Side-chain recognition between a nanobody and an RlpA-like protein

The target is an RlpA-like protein from Actinomycetes that contains a double-psi beta-barrel domain. The site considered here is built from helices, strands and loops, and is largely acidic, with a few arginines among its aspartates and glutamates.

Target sequence: MKRLRTALPVTALTLAVVLGTAGPSNAATTYETEVTAFAAGDNDPVGGAIAYPGGAPRHSTAGGVGTYDDPITVAAYAPALPVGTRIYLSYVKKYFIMEDLCGACRDDWNGSGTRRVDIWIGYYEGTSAELCENRLTLASTSMVVDPDRGLPVDTTPLLGPNGCYL

Starting nanobody (VHH): ELQLVESGGGLVQAGGSLTVSCAASGRTFSTFYMAWSRQAPGKERELVAGIRNTGITTYADTVKGRFTISRDNAKNTLYLQMNSLKPEDTAMYYCAAVGPKYSYLLDGLQYWGQGTQVTVSG

Structure prediction before any mutation:
């Protein structure tokens, strides 16, 4: 083709409209990522404050149950994982949503290009939380970005009154 | 708040070895970036070694190959093994940390111990 007006066609499809890449703008993509975890006791300030609060499916403070419609808070570096992005981590069978900042994730991304996410695990503190954070920490795991609904979900809290669920 | 207490400093002869340790309490140790810095009299403080909460390490060029940083998250303890010590390594050694909400490159280290003296003679 020759000339293109933006108006239309041809060939239509010619092109721009290029559904073509677009495929759904939210098509799922899988990356490898480091994972760490944080609880209220190691947040700054201590508690559930998050840097990017929002309306559903996002939260005003850290939370979520790990379903597609109520994903758990995750902290990250926005250029590597934009605010509001839903992810799925199969090793814990839960959905998460980017709504908090992670300075360590920034250092990892800008230093070596390493993806890292920091997942919220709740308000329990002390040794139980520390042990759970250690168990949840992975140097690499599969992360689905913009995941489809319907992936396997286990809503058992990662950290609960009986300790770490993994 | 995270509290850091160093130990293990002392006098050692050049060419010798020494391990210093840092006990952490008060916050979740395993989520923090941990580091050793040192300051010799009349000099600026310098970062010696750092270790990410995932275990990845970095070193200042002046100590690379001689010093090893490590952490034991189960014991909330940070270590610095120093080998082939030189008189130029004489300094107050500080344990330091920053939590994952902050960038150690832009925001610096937030928590500091009181230090342990290492003196290398000869």
């Amino acid at each position: 083709m020759k000339r293109l007006r933006t108006a239309l066609p041809v060939t239509a499809l010619t092109l721009a409209v290029v559904l073509g890449t677009a495929g759904p703008s939210n098509a799922a993509t899988t990356y490898e990522t480091e994972v760490t975890a944080f609880a209220a006791g190691d947040n700054d300030p201590v508690g559930g404050a998050i840097a990017y609060p929002g309306g559903a499916p996002r939260h005003s403070t850290a939370g979520g149950v790990g379903t597609y419609d109520d994903p758990i808070t995750v902290a990250a570096y926005a250029p590597a994982l934009p605010v509001g992005t839903r992810i799925y981590l199969s090793y814990v069978k839960k959905y998460f949503i980017m709504e908090d900042l992670c300075g360590a994730c920034r250092d990892d991304w800008n230093g070596s290009g390493t993806r890292r996410v920091d997942i919220w695990i709740g308000y329990y503190e002390g040794t139980s939380a520390e042990l759970c954070e250690n168990r949840l920490t992975l140097a690499s795991t599969s992360m689905v970005v913009d995941p489809d609904r319907g992936l396997p979900v286990d809503t058992t809290p990662l950290l609960g009154p009986n300790g770490c669920y993994l | 708040e995270l509290q850091l207490v160093e130990s293990g400093g002392g006098l050692v002869q050049a060419g010798g070895s020494l391990t210093v340790s840092c006990a952490a309490s008060g916050r979740t140790f395993s989520t923090f970036y941990m580091a050793w810095s040192r300051q010799a009299p009349g000099k600026e403080r310098e970062l010696v070694a750092g270790i990410r909460n995932t275990g990845i390490t970095t070193y200042a060029d002046t100590v690379k190959g001689r010093f090893t940083i490590s952490r034991d998250n189960a014991k909330n303890t940070l270590y610095l093994q120093m080998n082939s010590l030189k008189p130029e390594d004489t300094a107050m050694y500080y344990c330091a940390a920053v939590g994952p909400k902050y960038s150690y490159l832009l925001d610096g280290l937030q928590y500091w111990g009181q230090g342990t003296q290492v003196t290398v003679s000869g």

Every statement about binding rests on a computed assessment of a modelled structure, and nothing has been measured. Residues are numbered sequentially along each chain, not by an antibody scheme.

In the starting model, R27 of CDR1 forms a salt bridge with target D44, and R52 of CDR2 forms another with target D108. CDR3 pairs its backbone with target G103 and A104, while its K101 lies against target F38 and meets the charge of target D100. Each variant is made from, and compared with, the best design so far, called the incumbent.

The substitution Y104I, in CDR3, comes out behind in the prediction. The tyrosine rests against target D107 and hydrogen-bonds to it through the main chain, whereas the isoleucine variant cannot be placed reliably on the target. A beta-branched residue may suit this loop conformation less well. The starting design remains the incumbent.

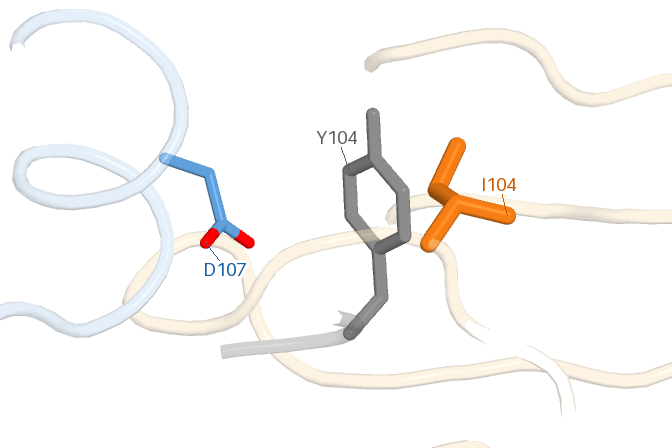
Y104I is overlaid on the earlier design's pose near target D107, with the old side chain gray, the new one orange and the target residue blue. Each close-up shows one of several predicted models, with close polar atoms joined by dashes; the text follows the consensus of the predictions, so the two can differ.

L106Y, also in CDR3, is favored by the calculation. Both leucine and tyrosine lie against target R106, so the partner is unchanged. An aromatic ring offers arginine a broad face and the possibility of a cation–pi interaction, which may account for the gain. L106Y is carried forward.

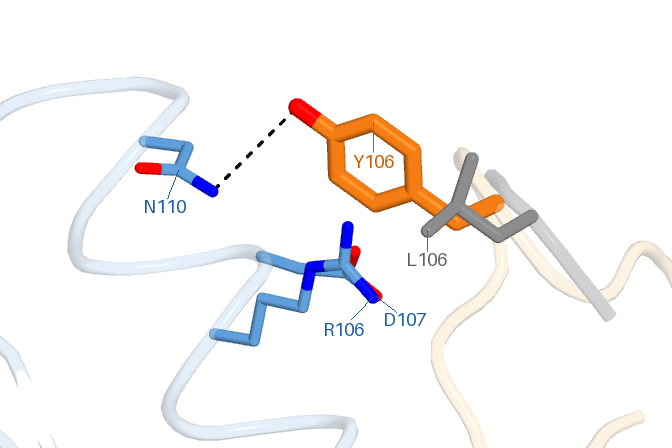
L106Y is shown with target R106, D107 and N110.

At the same position, Y106Q is predicted to be severely damaging. The ring that met target R106 is gone, and no dependable arrangement of the complex emerges. Glutamine is polar and flexible, and since leucine also packs here, the position seems to call for nonpolar surface, preferably aromatic. The tyrosine stays.

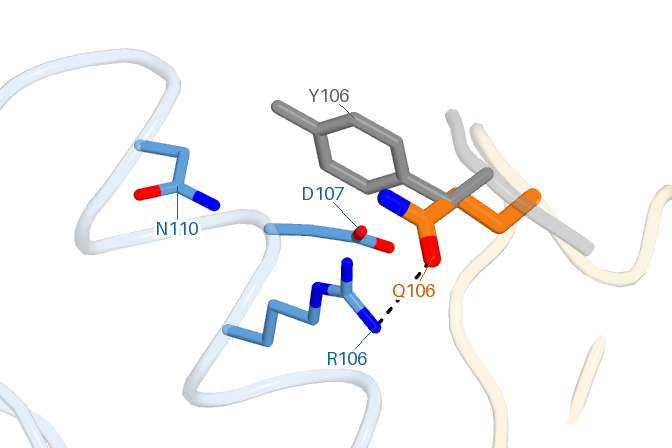
Y106Q is shown beside target R106, D107 and N110.

The CDR3 variant S103Y falls far behind the incumbent in the prediction. Serine fits against target G103 and hydrogen-bonds to target D107; with tyrosine, the binding mode is uncertain. Both residues carry a hydroxyl, but tyrosine holds it much farther out, on a ring that probably lacks room so near the target backbone.

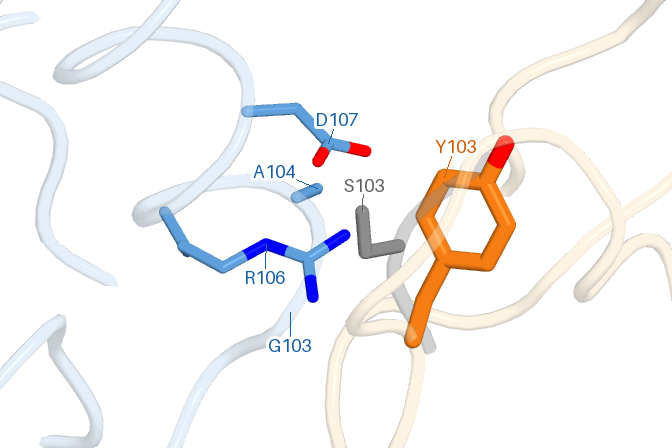
S103Y is shown among target G103, A104, R106 and D107.

In CDR2, R52H is strongly disfavored by the calculation. Arginine forms a salt bridge with target D108, and the histidine variant finds no convincing fit. Being shorter and mostly uncharged at neutral pH, histidine is unlikely to reproduce that pairing, and R52 is retained.

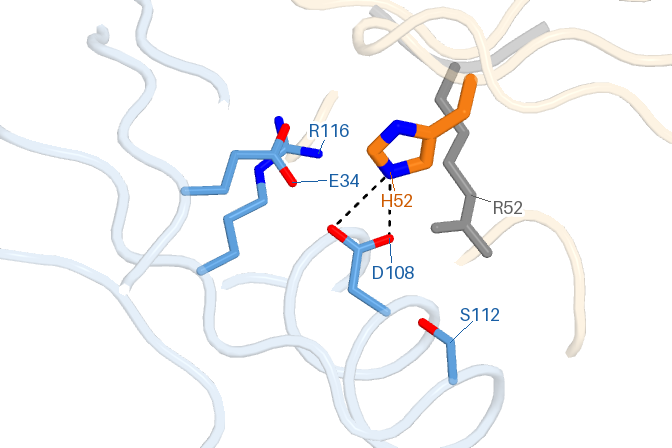
R52H is shown with target E34, D108, S112 and R116.

For Y102H, in CDR3, the predicted damage is large. The tyrosine packs against and hydrogen-bonds to target D44, while its backbone pairs with target A104. The variant's model is too uncertain to show what survives. Histidine is also aromatic and polar, but its smaller ring may fall short of the target loop.

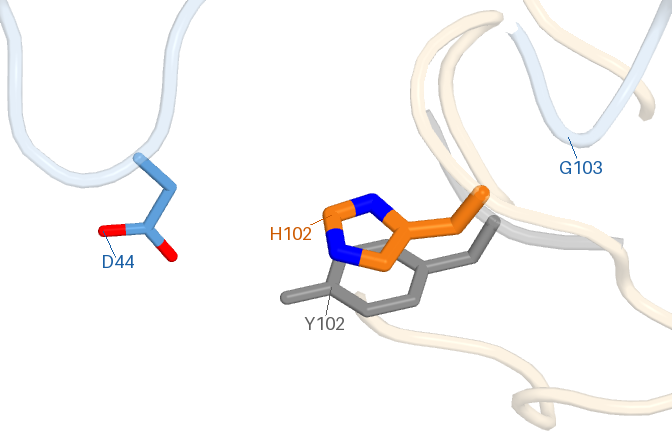
Y102H is shown near target D44 and G103.

G99F, near the start of CDR3, comes out far ahead in the prediction. Glycine makes no consistent contact, whereas phenylalanine lies against target D42 and E130, plausibly filling space between two helical parts of the site. Even acidic side chains offer methylene groups for a ring to rest on.

The nanobody also shifts on the target. Its R27 gains a salt bridge to target E130, and its T28 gains backbone and side-chain hydrogen bonds to the same residue. Hydrogen bonds are lost from binder R27 to the backbone of target G41, from binder T28 to target D42, and from binder N53 to target R116. The advantage may therefore reflect the rearrangement as well as the ring's own packing. The incumbent now carries G99F/L106Y.

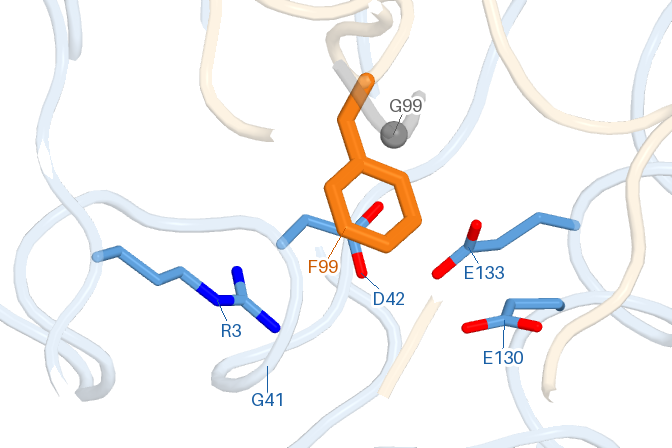
G99F is shown with the two binders superimposed, near target G41, D42, E130 and E133.

The calculation heavily disfavors G108L, farther along CDR3. This glycine has no persistent partner on the target, yet the leucine variant lacks a well-defined docking position. Lost contacts do not explain the result; the loop may need glycine's small size or backbone freedom here.

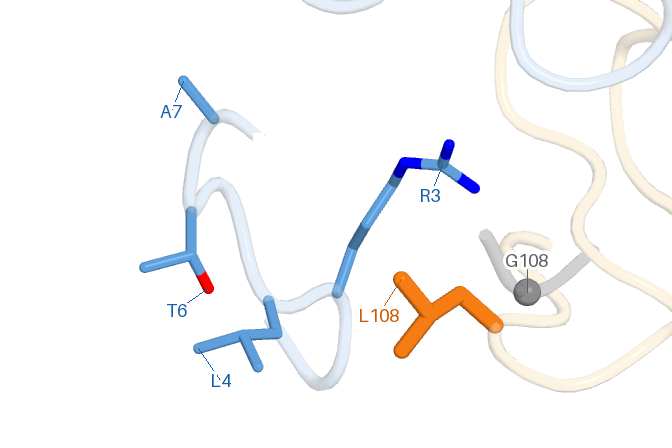
G108L is shown with target R3, L4, T6 and A7.

D107W, in the binder's CDR3, is predicted to be highly damaging. The aspartate only grazes target G103 and A104, and with tryptophan the complex cannot be modelled with confidence. The bulky indole could crowd the interface or disturb the loop, though such slight contacts leave the cause open.

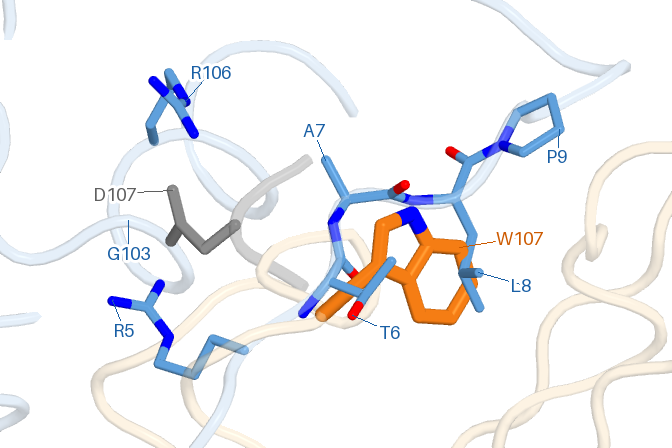
Binder D107W is overlaid on the earlier design's pose, near target R5 to P9, G103 and R106.

With L105F, in the same loop, the design comes out far behind in the prediction. Leucine brushes target D107 in the incumbent, while the phenylalanine variant has no trustworthy placement. Both side chains are hydrophobic, so size or shape is the likelier difficulty.

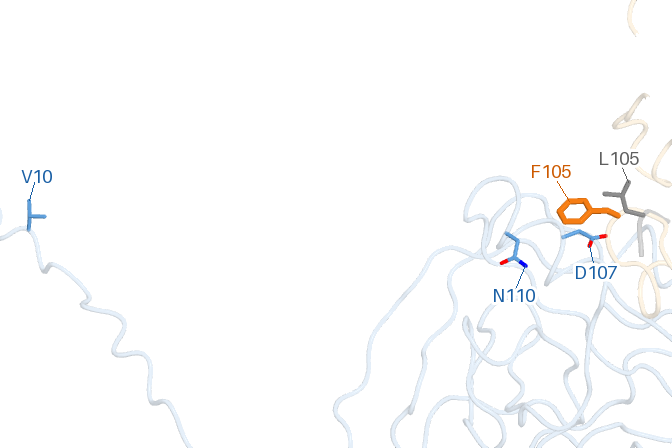
L105F is shown beside target V10, D107 and N110.

Y111D, at the end of CDR3, is disfavored by a wide margin in the calculation. The tyrosine has no lasting contact with the target, and the aspartate variant's orientation is unresolved. The ring may support the base of the loop, a role that a small charged residue would fill poorly.

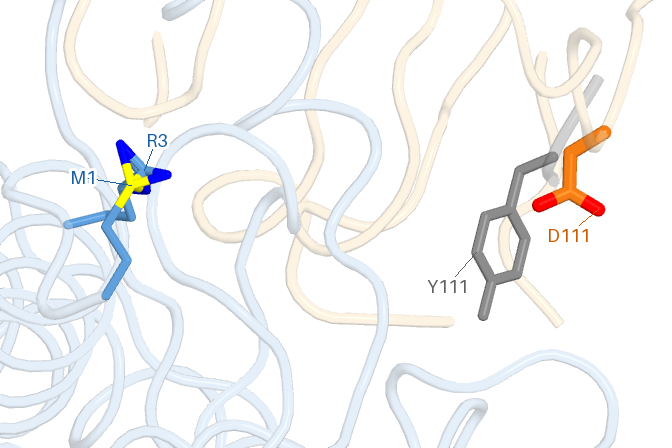
Y111D is shown with target M1 and R3.

Y111W likewise trails far behind in the prediction. Neither tyrosine nor tryptophan engages the target consistently, so the contacts offer no explanation. Taken with the aspartate variant, this suggests that tyrosine's particular shape matters within the nanobody and that aromatic character alone is insufficient. Y111 is kept.

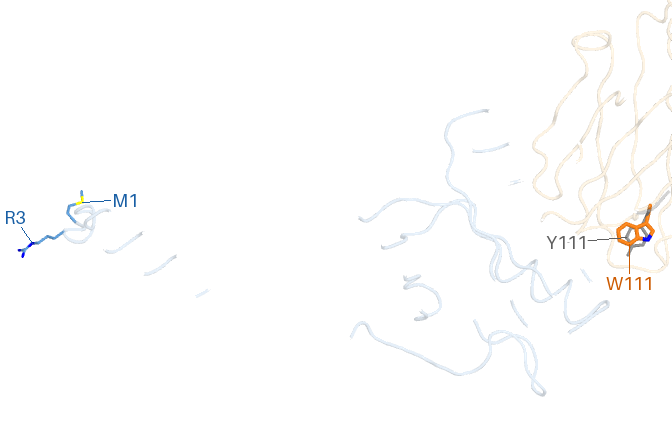
Y111W is shown near target M1 and R3.

The CDR3 substitution P100V is predicted to do major damage. The proline backbone accepts a hydrogen bond from target R116, and the valine variant yields no reliable complex. Valine has the same carbonyl to offer, so proline's contribution is probably to hold the backbone in a suitable shape.

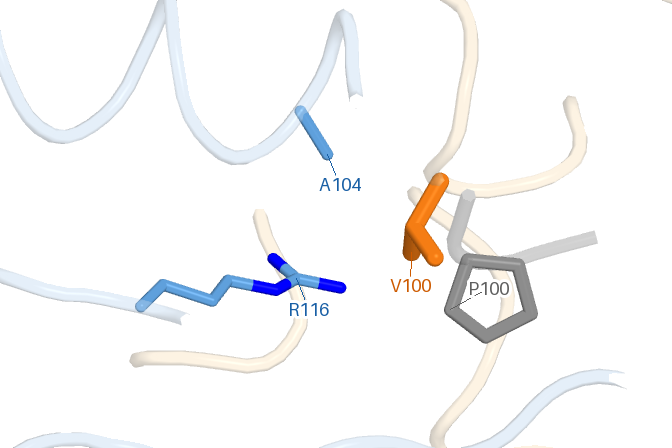
P100V is shown with target A104 and R116.

N53Q, in CDR2, is strongly disfavored by the calculation. Asparagine makes marginal contact with target N134, while glutamine instead skims target T36 and R116. Elsewhere, binder S103 loses its packing against target G103. The extra methylene thus appears to unsettle CDR3 without securing a firm contact in return.

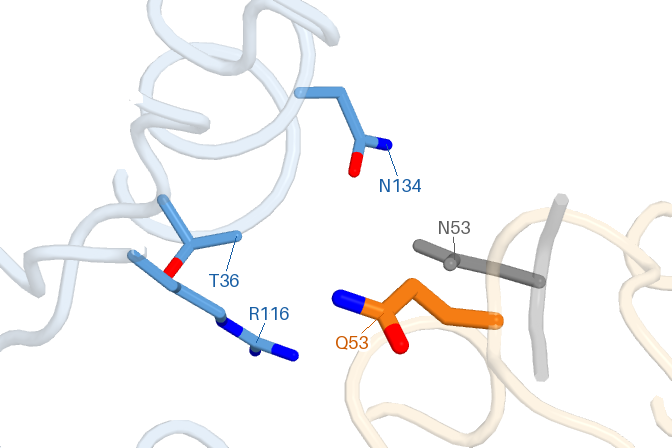
N53Q is shown among target T36, R116 and N134.

The binder substitution D107G comes out far behind in the prediction. The aspartate's light contact with target G103 and A104 disappears, and the nanobody moves. Its L105 now packs against target D107, but its S30 and T31 lose hydrogen bonds to target N134, and its F99 leaves target E130. Since both glycine and tryptophan fare poorly, the aspartate may help organize CDR3. The incumbent stands.

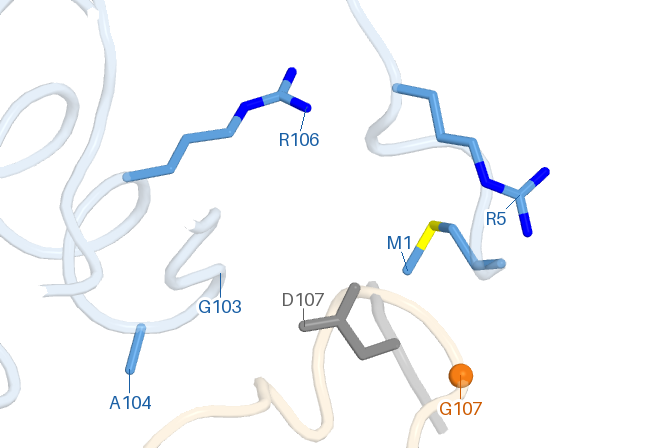
Binder D107G is shown with target M1, R5, G103, A104 and R106.

The best design overall is G99F/L106Y, which is far ahead of the start in the prediction and has a confidently modelled interface.

Final sequence: ELQLVESGGGLVQAGGSLTVSCAASGRTFSTFYMAWSRQAPGKERELVAGIRNTGITTYADTVKGRFTISRDNAKNTLYLQMNSLKPEDTAMYYCAAVFPKYSYLYDGLQYWGQGTQVTVSG

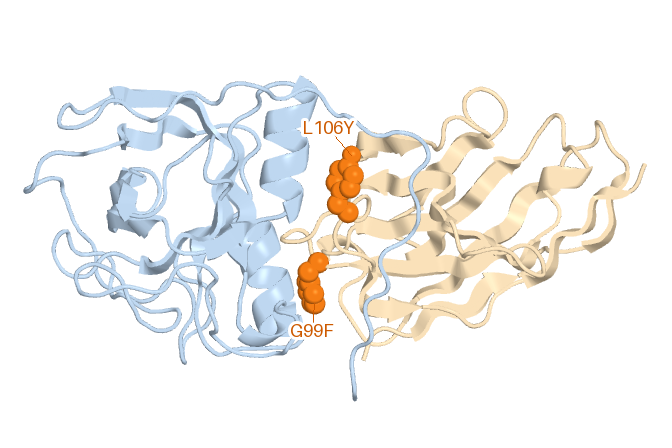
The whole final complex is shown with the target pale blue, the binder pale orange and the side chains of G99F/L106Y as orange spheres.

Against this target, the predictions favor aromatic packing on either side of a closely fitted polar stretch of CDR3. Binder position 99 benefits from phenylalanine against target D42 and E130. Position 106 does best with tyrosine, which first meets target R106 and in the final model lies against target D107. Between them, the preferred residues are a rigid P100 bonded to target R116, Y102 against the target's N43–D44 loop, and a small S103 bonded to target D107. In CDR2, a long, positive R52 suits target D108.

Other modelled contacts are untested by substitution: binder K101 pairs with target D100 and the nearby backbone, while CDR1 residues R27, T28, S30 and T31 hold target E130 and N134.

The calculations argue against bulk at binder position 103, glutamine at 106, and histidine at 52 or 102. They also favor keeping binder N53, Y104, L105, D107, G108 and Y111, although these make little or no contact in the final model. Sparse contact does not mean that a position is free to change: of those tried, only position 99 gains, where the new side chain finds target surface to rest against.